Side-chain swaps in a minibinder against a putative PIN family toxin

The target was the putative toxin-antitoxin system toxin component, PIN family, from Bacteria candidate phyla.

Target sequence: MLKIVIDTNVFVSATITEKGKPAQILKAWREKKLEVIISPEILKEIGQVVFRHKIKKISFWTEKERYQFIEDLARICILTSGSLQLKQAVKHTQDHKFLIAAIEGKADYVVTGDRHLRDLGAYKGIKIVSANEFLQILETKRRTR

Starting binder sequence: MSEAERIRAAVRPELMRLKARVDRLGEEKGEASDEDIDRIFREFDREVREAIREALEELRKEQ

A model of the two together, with the target as the first chain:
């Protein structure tokens, strides 16, 4: 079973649309085709974005669904402590939380649209890919299995 | 109880507190500001990290 860390923007995009690449990744997660790793800081950031006034205006989710989403993430995802310290792994230190969670949870991939993380290509054996690249990887593994 | 189950049990009360805080804010203001939401989730993050740390420390003492 593949284990991944998904950045906040991918999660948020999935809440806004049903047909985009991010939504397909969350569908695969709900179908138990992959495992998602999060940390408290990642869960906080997702919650902050999902509950923002702007997102409420363009999302079709009710407030109950927003709470249920946060609760489901905490219950279903692989929760890590987020306590590992990284020294200057990337230029934007806010991106460290995804690498920390990936290391602590022994992720196979980090799925992100962030150019700064994508430019690394990999970190400590963990591959960093776009949502589109990750879906292609899932499709290939399904056909060979 | 596994480490994962210990962490989930420690986090559950914090999820309940989060919901209560967001609900209360909506009742008081009708529409929470982005700043209020950001503050509530920052408090949630701090509380969850402490709950996980304490749960893992307790697990270590049992072993």
């Amino acid at each position: 079973m593949l284990k991944i860390v998904i950045d906040t923007n991918v999660f948020v995009s999935a809440t806004i649309t049903e047909k985009g690449k991010p939504a397909q990744i969350l569908k695969a997660w709900r179908e138990k085709k992959l495992e998602v790793i999060i940390s408290p800081e990642i869960l906080k950031e997702i919650g902050q974005v999902v509950f923002r006034h702007k997102i409420k205006k363009i999302s079709f989710w009710t407030e109950k669904e927003r709470y249920q989403f946060i609760e489901d993430l905490a219950r279903i995802c692989i929760l890590t402590s987020g306590s590992l310290q990284l020294k200057q792994a990337v230029k934007h230190t806010q991106d460290h939380k995804f690498l920390i969670a990936a290391i602590e949870g022994k992720a196979d991939y980090v799925v992100t649209g962030d150019r700064h993380l994508r430019d690394l290509g990999a970190y400590k054996g963990i591959k960093i890919v776009s949502a589109n690249e990750f879906l292609q990887i899932l499709e290939t593994k399904r056909r060979t299995r | 109880m596994s480490e994962a189950e210990r962490i989930r049990a420690a986090v559950r009360p914090e999820l309940m507190r989060l919901k209560a805080r967001v609900d209360r804010l909506g009742e008081e203001k009708g529409e929470a500001s982005d700043e209020d939401i950001d503050r509530i989730f920052r408090e949630f993050d701090r509380e969850v990290r402490e709950a996980i740390r304490e749960a893992l420390e307790e697990l270590r003492k049992e072993q």

All structures and binding effects here were computed rather than measured, and only experiments could confirm them.

1. The first round made D38E and F41L in the binder's second helix. D38 had formed a salt bridge with target R52 and a backbone hydrogen bond with target Q48, while F41 lay across target K44, G47, Q48 and F51. The variant was far less likely to bind, by the model, and the start remained the working design. No reliable placement emerged, so any reason was tentative: a longer acid may have misaligned the salt bridge, or leucine may have covered too little surface.

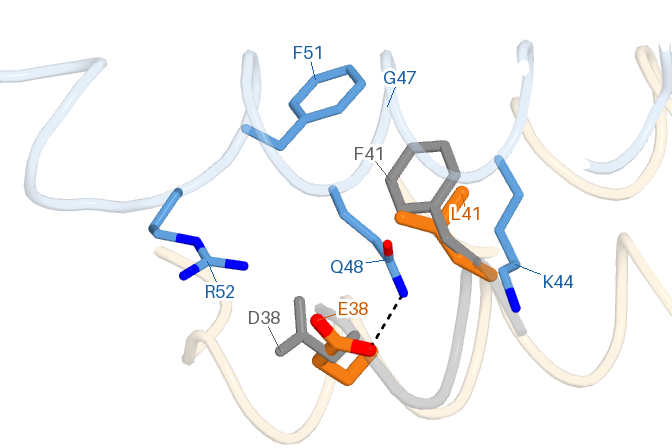
Binder swaps F41L and D38E near target K44, G47, Q48, F51 and R52, with old side chains gray, new ones orange and target residues blue. Throughout, dashed lines are the polar contacts of just the one model drawn; only those that persist from model to model count as bonds in the text.

2. Next came L15Q, F41M and D45T. In the first helix, L15 had touched target E71 and A74; F41 had covered the patch around target G47, and D45 had paired with target K44. These swaps were predicted to diminish binding greatly and were dropped. The model could not settle on a complex, leaving lost nonpolar surface and lost charge as equally plausible causes.

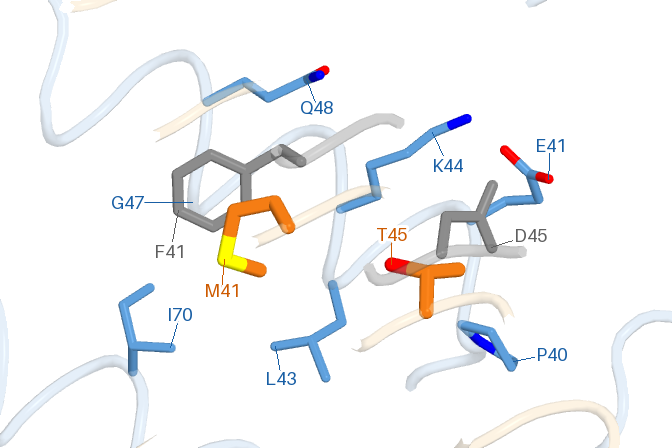
Binder swaps F41M and D45T among target P40, L43, K44, G47 and Q48.

3. This round combined E31Y, D38Q and F44Y. E31, in the binder's loop, had hydrogen-bonded to target H53, D38 had paired with target R52, and F44 had rested on target L43. A much weaker binder was expected, and the working design stood. The binding geometry was again uncertain. Removing two acids that faced histidine and arginine may have hurt, but no swap could be singled out.

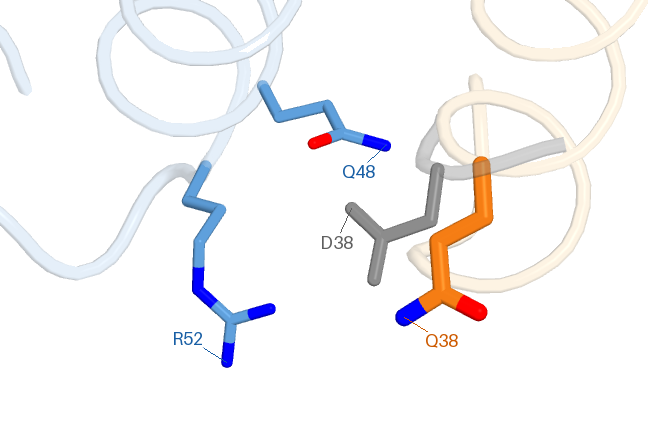
Binder swap D38Q beside target Q48 and R52.

4. The swaps were A4Q, D36E and R42E. Neither A4 nor D36 had held a lasting contact, and R42 had only grazed target K44 and Q48. The modelled interface improved, and all three entered the working design. Q4 lay against target I78 and hydrogen-bonded to the backbone of target L79, while E36 and E42 gained no partners. Binder R8 added a bond to the backbone of target I76, and binder L18 met target Y67. Glutamine's reach to the target loop was a plausible reason, though the added negative charge could also have contributed.

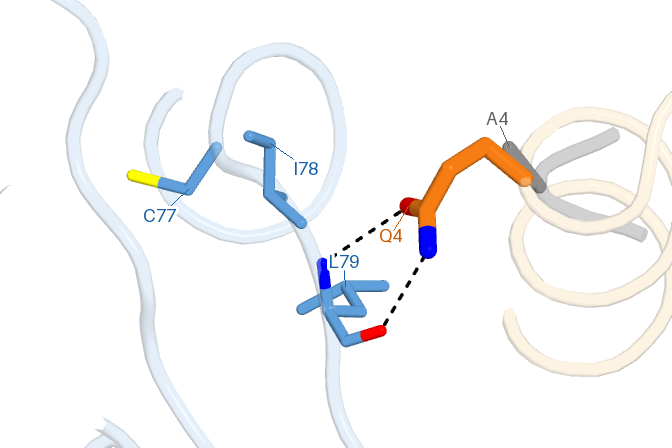
Binder swap A4Q beside target C77, I78 and L79.

5. R8K and V22L both changed the first helix. R8 had leaned on target R75 and hydrogen-bonded to the backbone of target R75, I76 and C77; V22 had touched target F51. The pair was predicted to boost binding and was carried forward. K8 kept those contacts except the bond to I76, and L22 stayed on F51. Lysine's ammonium group suits backbone carbonyls, and the larger leucine may have fitted the aromatic ring better, but the contacts alone did not explain the gain.

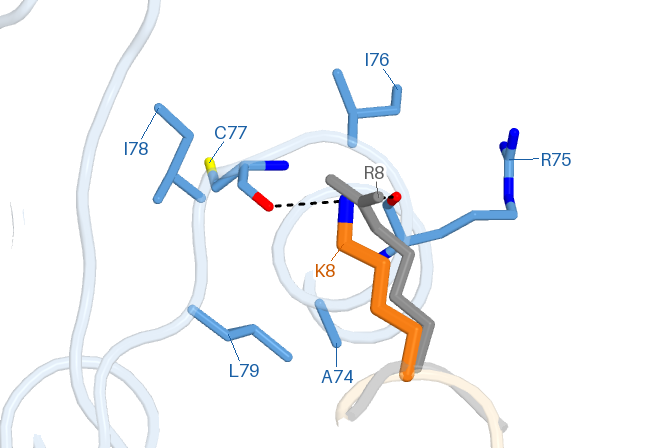
Binder swap R8K along target residues A74 to L79.

6. Two tyrosines went in, L15Y and F44Y. L15 had contacted target E71 and A74, with a backbone hydrogen bond to target Y67, and F44 had sat on target L43. The modelled interface deteriorated sharply, so neither was kept. Y15 hydrogen-bonded to E71 and Y44 stayed on L43, but binder L18 and K19 left target Y67 as binder L22 moved onto it. Either extra bulk at position 15 or a hydroxyl at the nonpolar L43 contact could have been responsible.

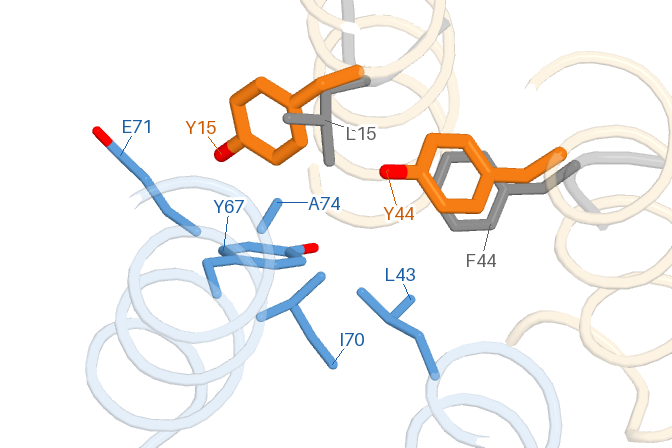
Binder swaps L15Y and F44Y with target L43, Y67, I70, E71 and A74.

7. L15Y was then tried with G26K and D45Y. L15 had lain against target E71 and A74, G26 had no stable partner, and D45 had touched target P40 while pairing with target K44. Predicted binding was about unchanged, and the working design stayed. Y15 still met E71 and A74, K26 brushed target E63, and Y45 spread over target P40, E41 and K44. Added aromatic packing may have offset the loss of salt bridges from binder D45 to K44 and from binder R49 to target E41.

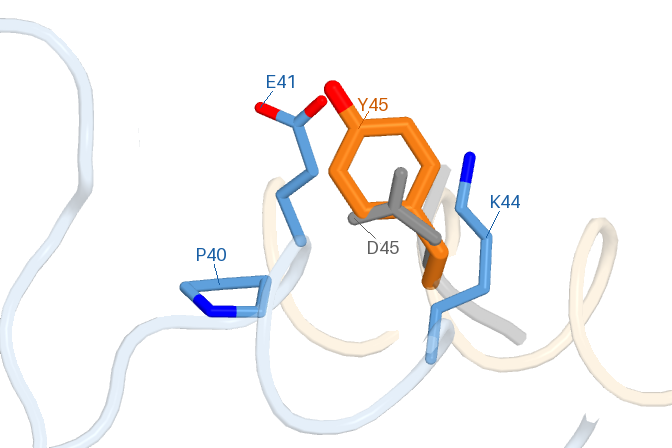
Binder swap D45Y against target P40, E41 and K44.

8. This round joined L15Y, F44Y and D45Y. L15 had faced target E71 and A74, F44 target L43, and D45 target P40 and K44. The result was expected to be a far weaker binder and was set aside. Y15 touched only E71, Y44 kept L43, and Y45 added target E41. Binder L18 and K19 lost target Y67, and binder L22 lost target F51. Since the other two tyrosines had been tolerated in round 7, suspicion fell on F44Y.

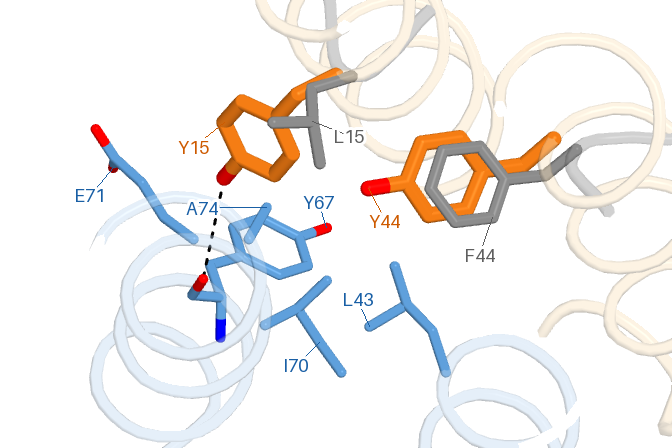
Binder swaps L15Y and F44Y near target L43, Y67, E71 and A74.

9. E43Q accompanied D45Y. E43 had made no regular contact, whereas D45 had held its salt bridge to target K44. By the model, the variant was about as likely to bind as the working design, which was retained. Q43 stayed out of the interface, and Y45 again covered target P40, E41 and K44, while binder R49 lost its pairing with E41. Exchanging charge pairs for ring packing seemed a roughly even trade.

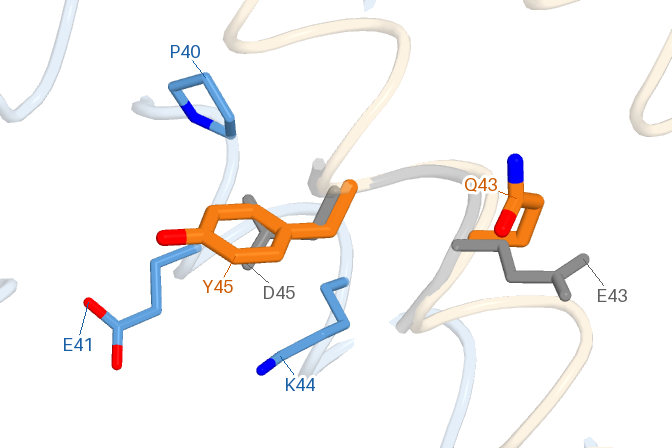
Binder swaps D45Y and E43Q with target P40, E41 and K44.

10. G26K, F44Y and D45Y were made together. G26 had been free of lasting contacts, F44 had touched target L43, and D45 target P40 and K44. The set was predicted to diminish binding and was discarded. K26 found no partner, Y44 remained on L43, and Y45 added target E41, but binder L18 and L22 lost target Y67 and F51, respectively. F44Y was again the likeliest cause, perhaps because its hydroxyl shed water without gaining a hydrogen bond to the target.

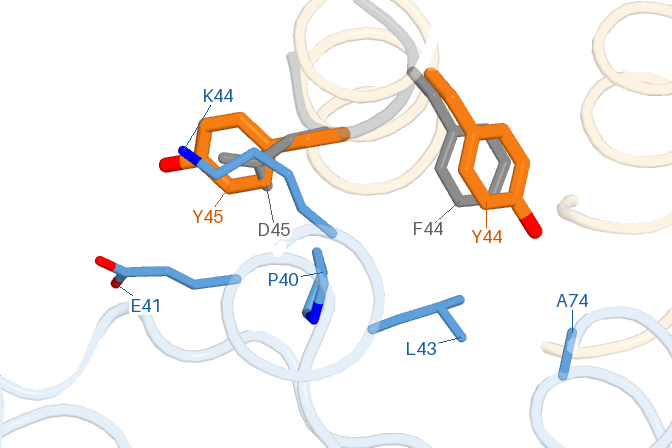
Binder swaps D45Y and F44Y near target P40, E41, L43 and K44.

11. E42P and D45N altered the middle of the second helix. E42 had only skimmed target K44 and Q48, while D45 had engaged target P40 and K44. The model made this variant much less likely to bind, and it was not kept. The binder shifted position, neither new residue held a contact, and hydrogen bonds from binder E31 and D38 to target H53 and Q48 disappeared. Proline lacks the amide hydrogen that a helix needs and probably distorted it, although the lost charge may also have mattered.

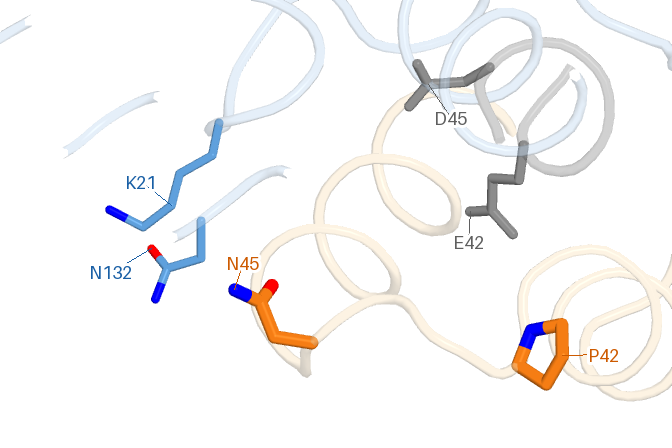
Binder swaps D45N and E42P, with the old binder laid onto the new pose and target K21 and N132 drawn.

12. F41L was paired with D45R. F41 had spanned target K44, G47, Q48 and F51, and D45 had formed a salt bridge with K44. The modelled interface held about level, leaving the working design in place. L41 reached only G47 and Q48. R45 sat close to the like charge of K44 but paired with target E41, which may have compensated. Leucine's tolerance here pointed toward D38E as the trouble in round 1, though the surrounding sequences differed.

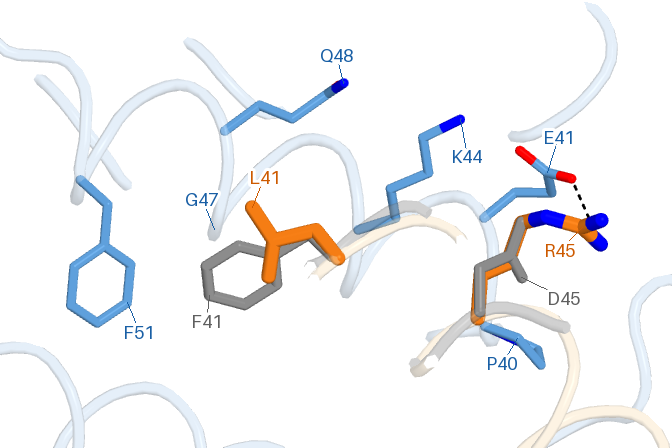
Binder swaps D45R and F41L among target E41, K44, G47, Q48 and F51.

13. The next swaps were Q4N and F44W. Q4 had touched target I78 and bonded to the backbone of target L79; F44 had rested on target L43. A weaker binder was expected, and both were dropped. N4 kept the hydrogen bond but lost I78. W44 contacted target L43 and K44, while binder D45 left target P40 and binder R49 lost its salt bridge. The shorter amide may have given up useful packing, or the bulky indole may have displaced its neighbors.

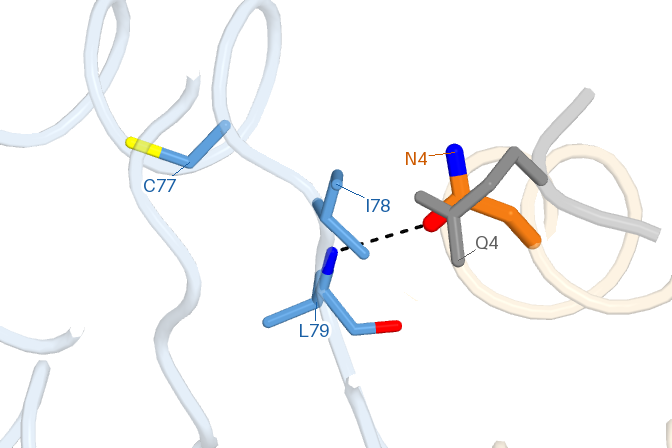
Binder swap Q4N beside target C77, I78 and L79.

14. Q4K and R49E changed charges on both helices. Q4 had engaged target I78 and L79, and R49 had touched target P40 while pairing with target E41. They were predicted to diminish binding severely and went no further. K4 traded its loop contacts for a salt bridge with target E35, and binder K8 lost its bond to target C77. E49 kept P40 but could not pair with another acid. The new salt bridge apparently did not repay these losses.

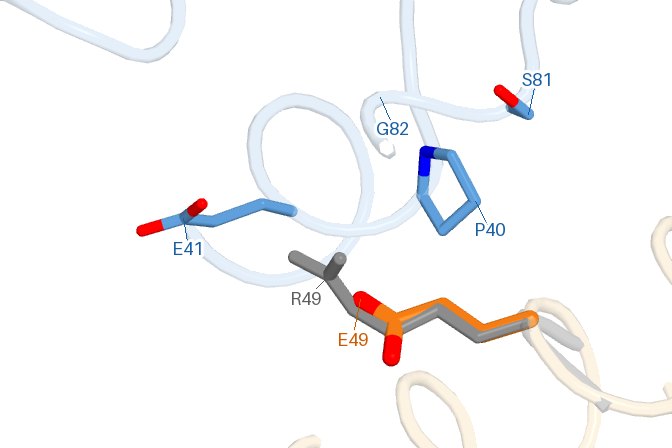
Binder swap R49E near target P40, E41, S81 and G82.

15. This round grouped L15Y, E43Q and F44Y. L15 had contacted target Y67, E71 and A74, F44 had met target L43, and E43 had no steady partner. The modelled interface deteriorated, and the working design was unchanged. Y15 lay on target I70 and E71, Y44 kept L43, and binder L18 lost Y67. The result fitted a penalty for tyrosine at position 44. Q43 made no lasting contact, so why the drop was milder than in round 6 remained unclear.

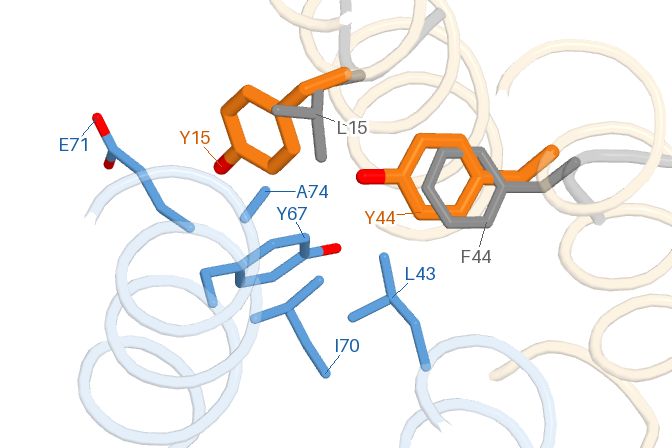
Binder swaps L15Y and F44Y beside target L43, Y67, I70 and E71.

16. L15E, K19L and L22Q ran along one face of the first helix. L15 had packed against target E71 and A74, K19 against target Y67, and L22 against target F51. The variant was far less likely to bind, by the model, and was rejected. E15 kept A74 but sat near the negative E71, L19 moved to E71, and Q22 turned to Y67. Charge repulsion and lost nonpolar packing probably outweighed a new salt bridge between binder E31 and target K56.

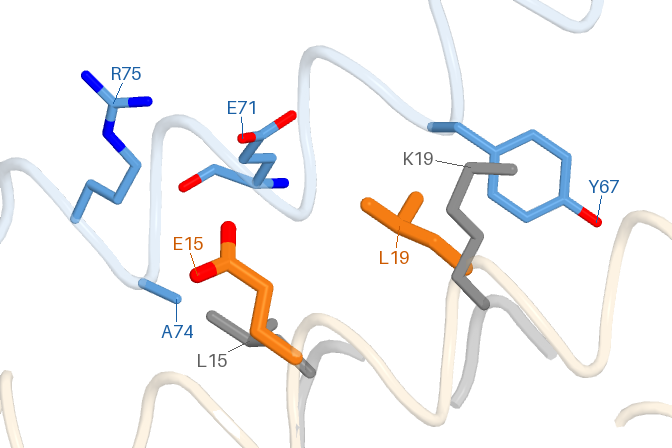
Binder swaps L15E and K19L with target Y67, E71, A74 and R75.

17. K8L was made with V11A. K8 had hydrogen-bonded to the backbone of target R75 and C77, and V11 had scarcely reached target L79. This was expected to be a weaker binder and was not adopted. L8 held no contact, A11 remained marginal, and binder L15 lost target Y67 and E71. Leucine's side chain cannot donate hydrogen bonds, which offered the simplest explanation, although V11A was not tested separately.

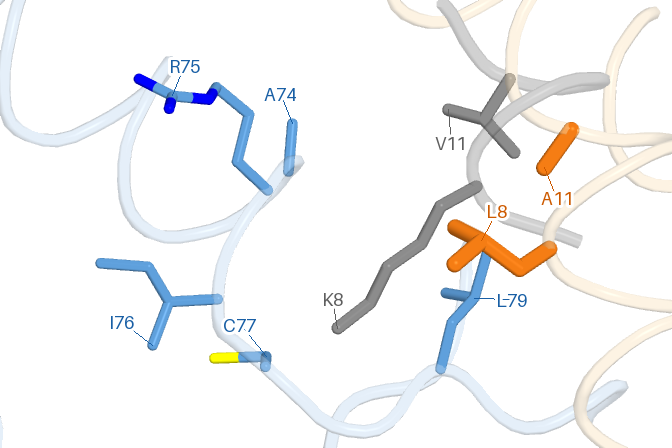
Binder swaps K8L and V11A near target R75, I76, C77 and L79.

18. Q4W and I52L came next. Q4 had touched target I78 and bonded to the backbone of target L79, while I52 had rested on target P40 and S81. The modelled interface deteriorated greatly, and the pair was dropped. W4 lay along target C77, I78 and L79 without the hydrogen bond, binder K8 lost its bond to C77, and L52 exchanged S81 for L79. Broader packing seemed a poor substitute for backbone hydrogen bonds, though leucine's different branching may have shared the blame.

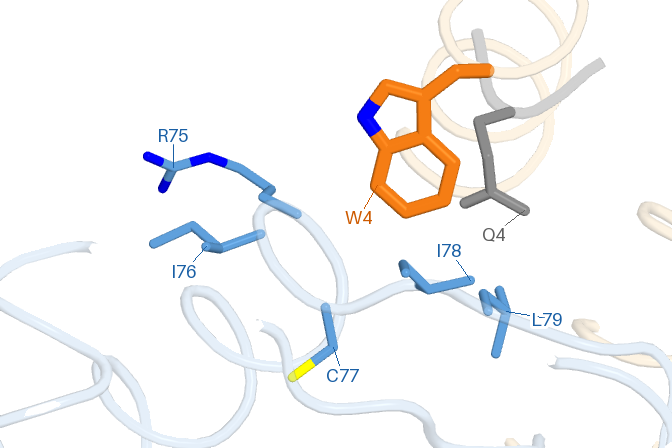
Binder swap Q4W along target residues R75 to L79.

19. L22R and I37F replaced two residues that had both touched target F51, one from each helix. The swaps were predicted to diminish binding and were not kept. R22 moved to target Y67 and F37 stayed on F51, while binder L15 and D38 lost packing against target E71 and Q48, respectively. A charge and a larger ring may have disrupted the aliphatic fit around F51.

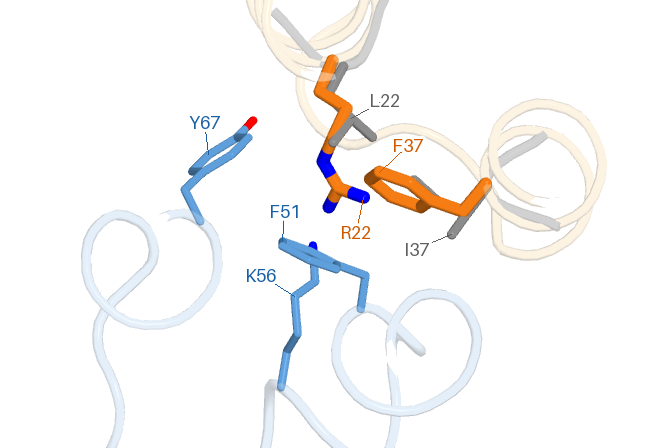
Binder swaps L22R and I37F with target F51, K56 and Y67.

The best design overall was the working design from round 5, carrying A4Q, R8K, V22L, D36E and R42E. It was expected to be a far stronger binder than the start, and its interface was predicted with confidence.

Final binder sequence: MSEQERIKAAVRPELMRLKARLDRLGEEKGEASDEEIDRIFEEFDREVREAIREALEELRKEQ

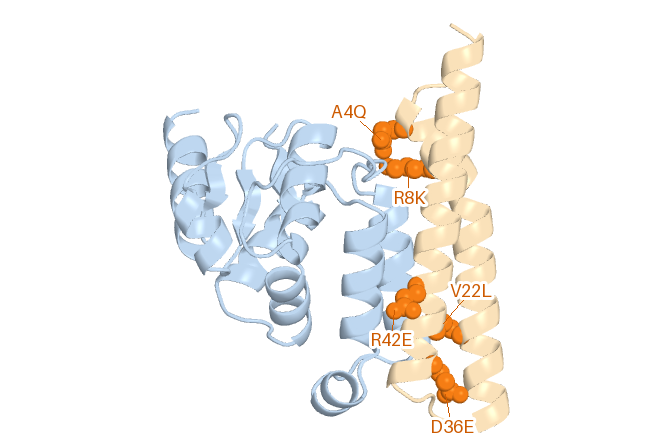
The whole final complex, with the target pale blue, the binder pale orange and side chains that differ from the start as orange spheres.

Against this target, the predictions favored hydrogen-bonding side chains facing the backbone from target R75 to L79, namely glutamine at binder position 4 and lysine at 8. They favored a nonpolar center, with binder L15 on target E71 and A74, L18 on target Y67, L22, I37 and F41 around target F51, F44 on target L43, and V48 and I52 on target P40. Around it, the preferred design kept binder E31 and D34 at target H53, D38 paired with target R52, and R49 paired with target E41. Binder position 45 was more permissive, accepting tyrosine or arginine for aspartate without gain, and L15Y and F41L were each tolerated in one combination.

The predictions most consistently disfavored variants with a ring larger or more polar than phenylalanine at binder position 44. They also went against variants that replaced binder D38, gave up the loop contacts of Q4 or K8, put acids opposite target E71 or E41, made position 22 polar, or placed proline within the second helix. Every round changed several residues, so these preferences for individual positions remained inferences.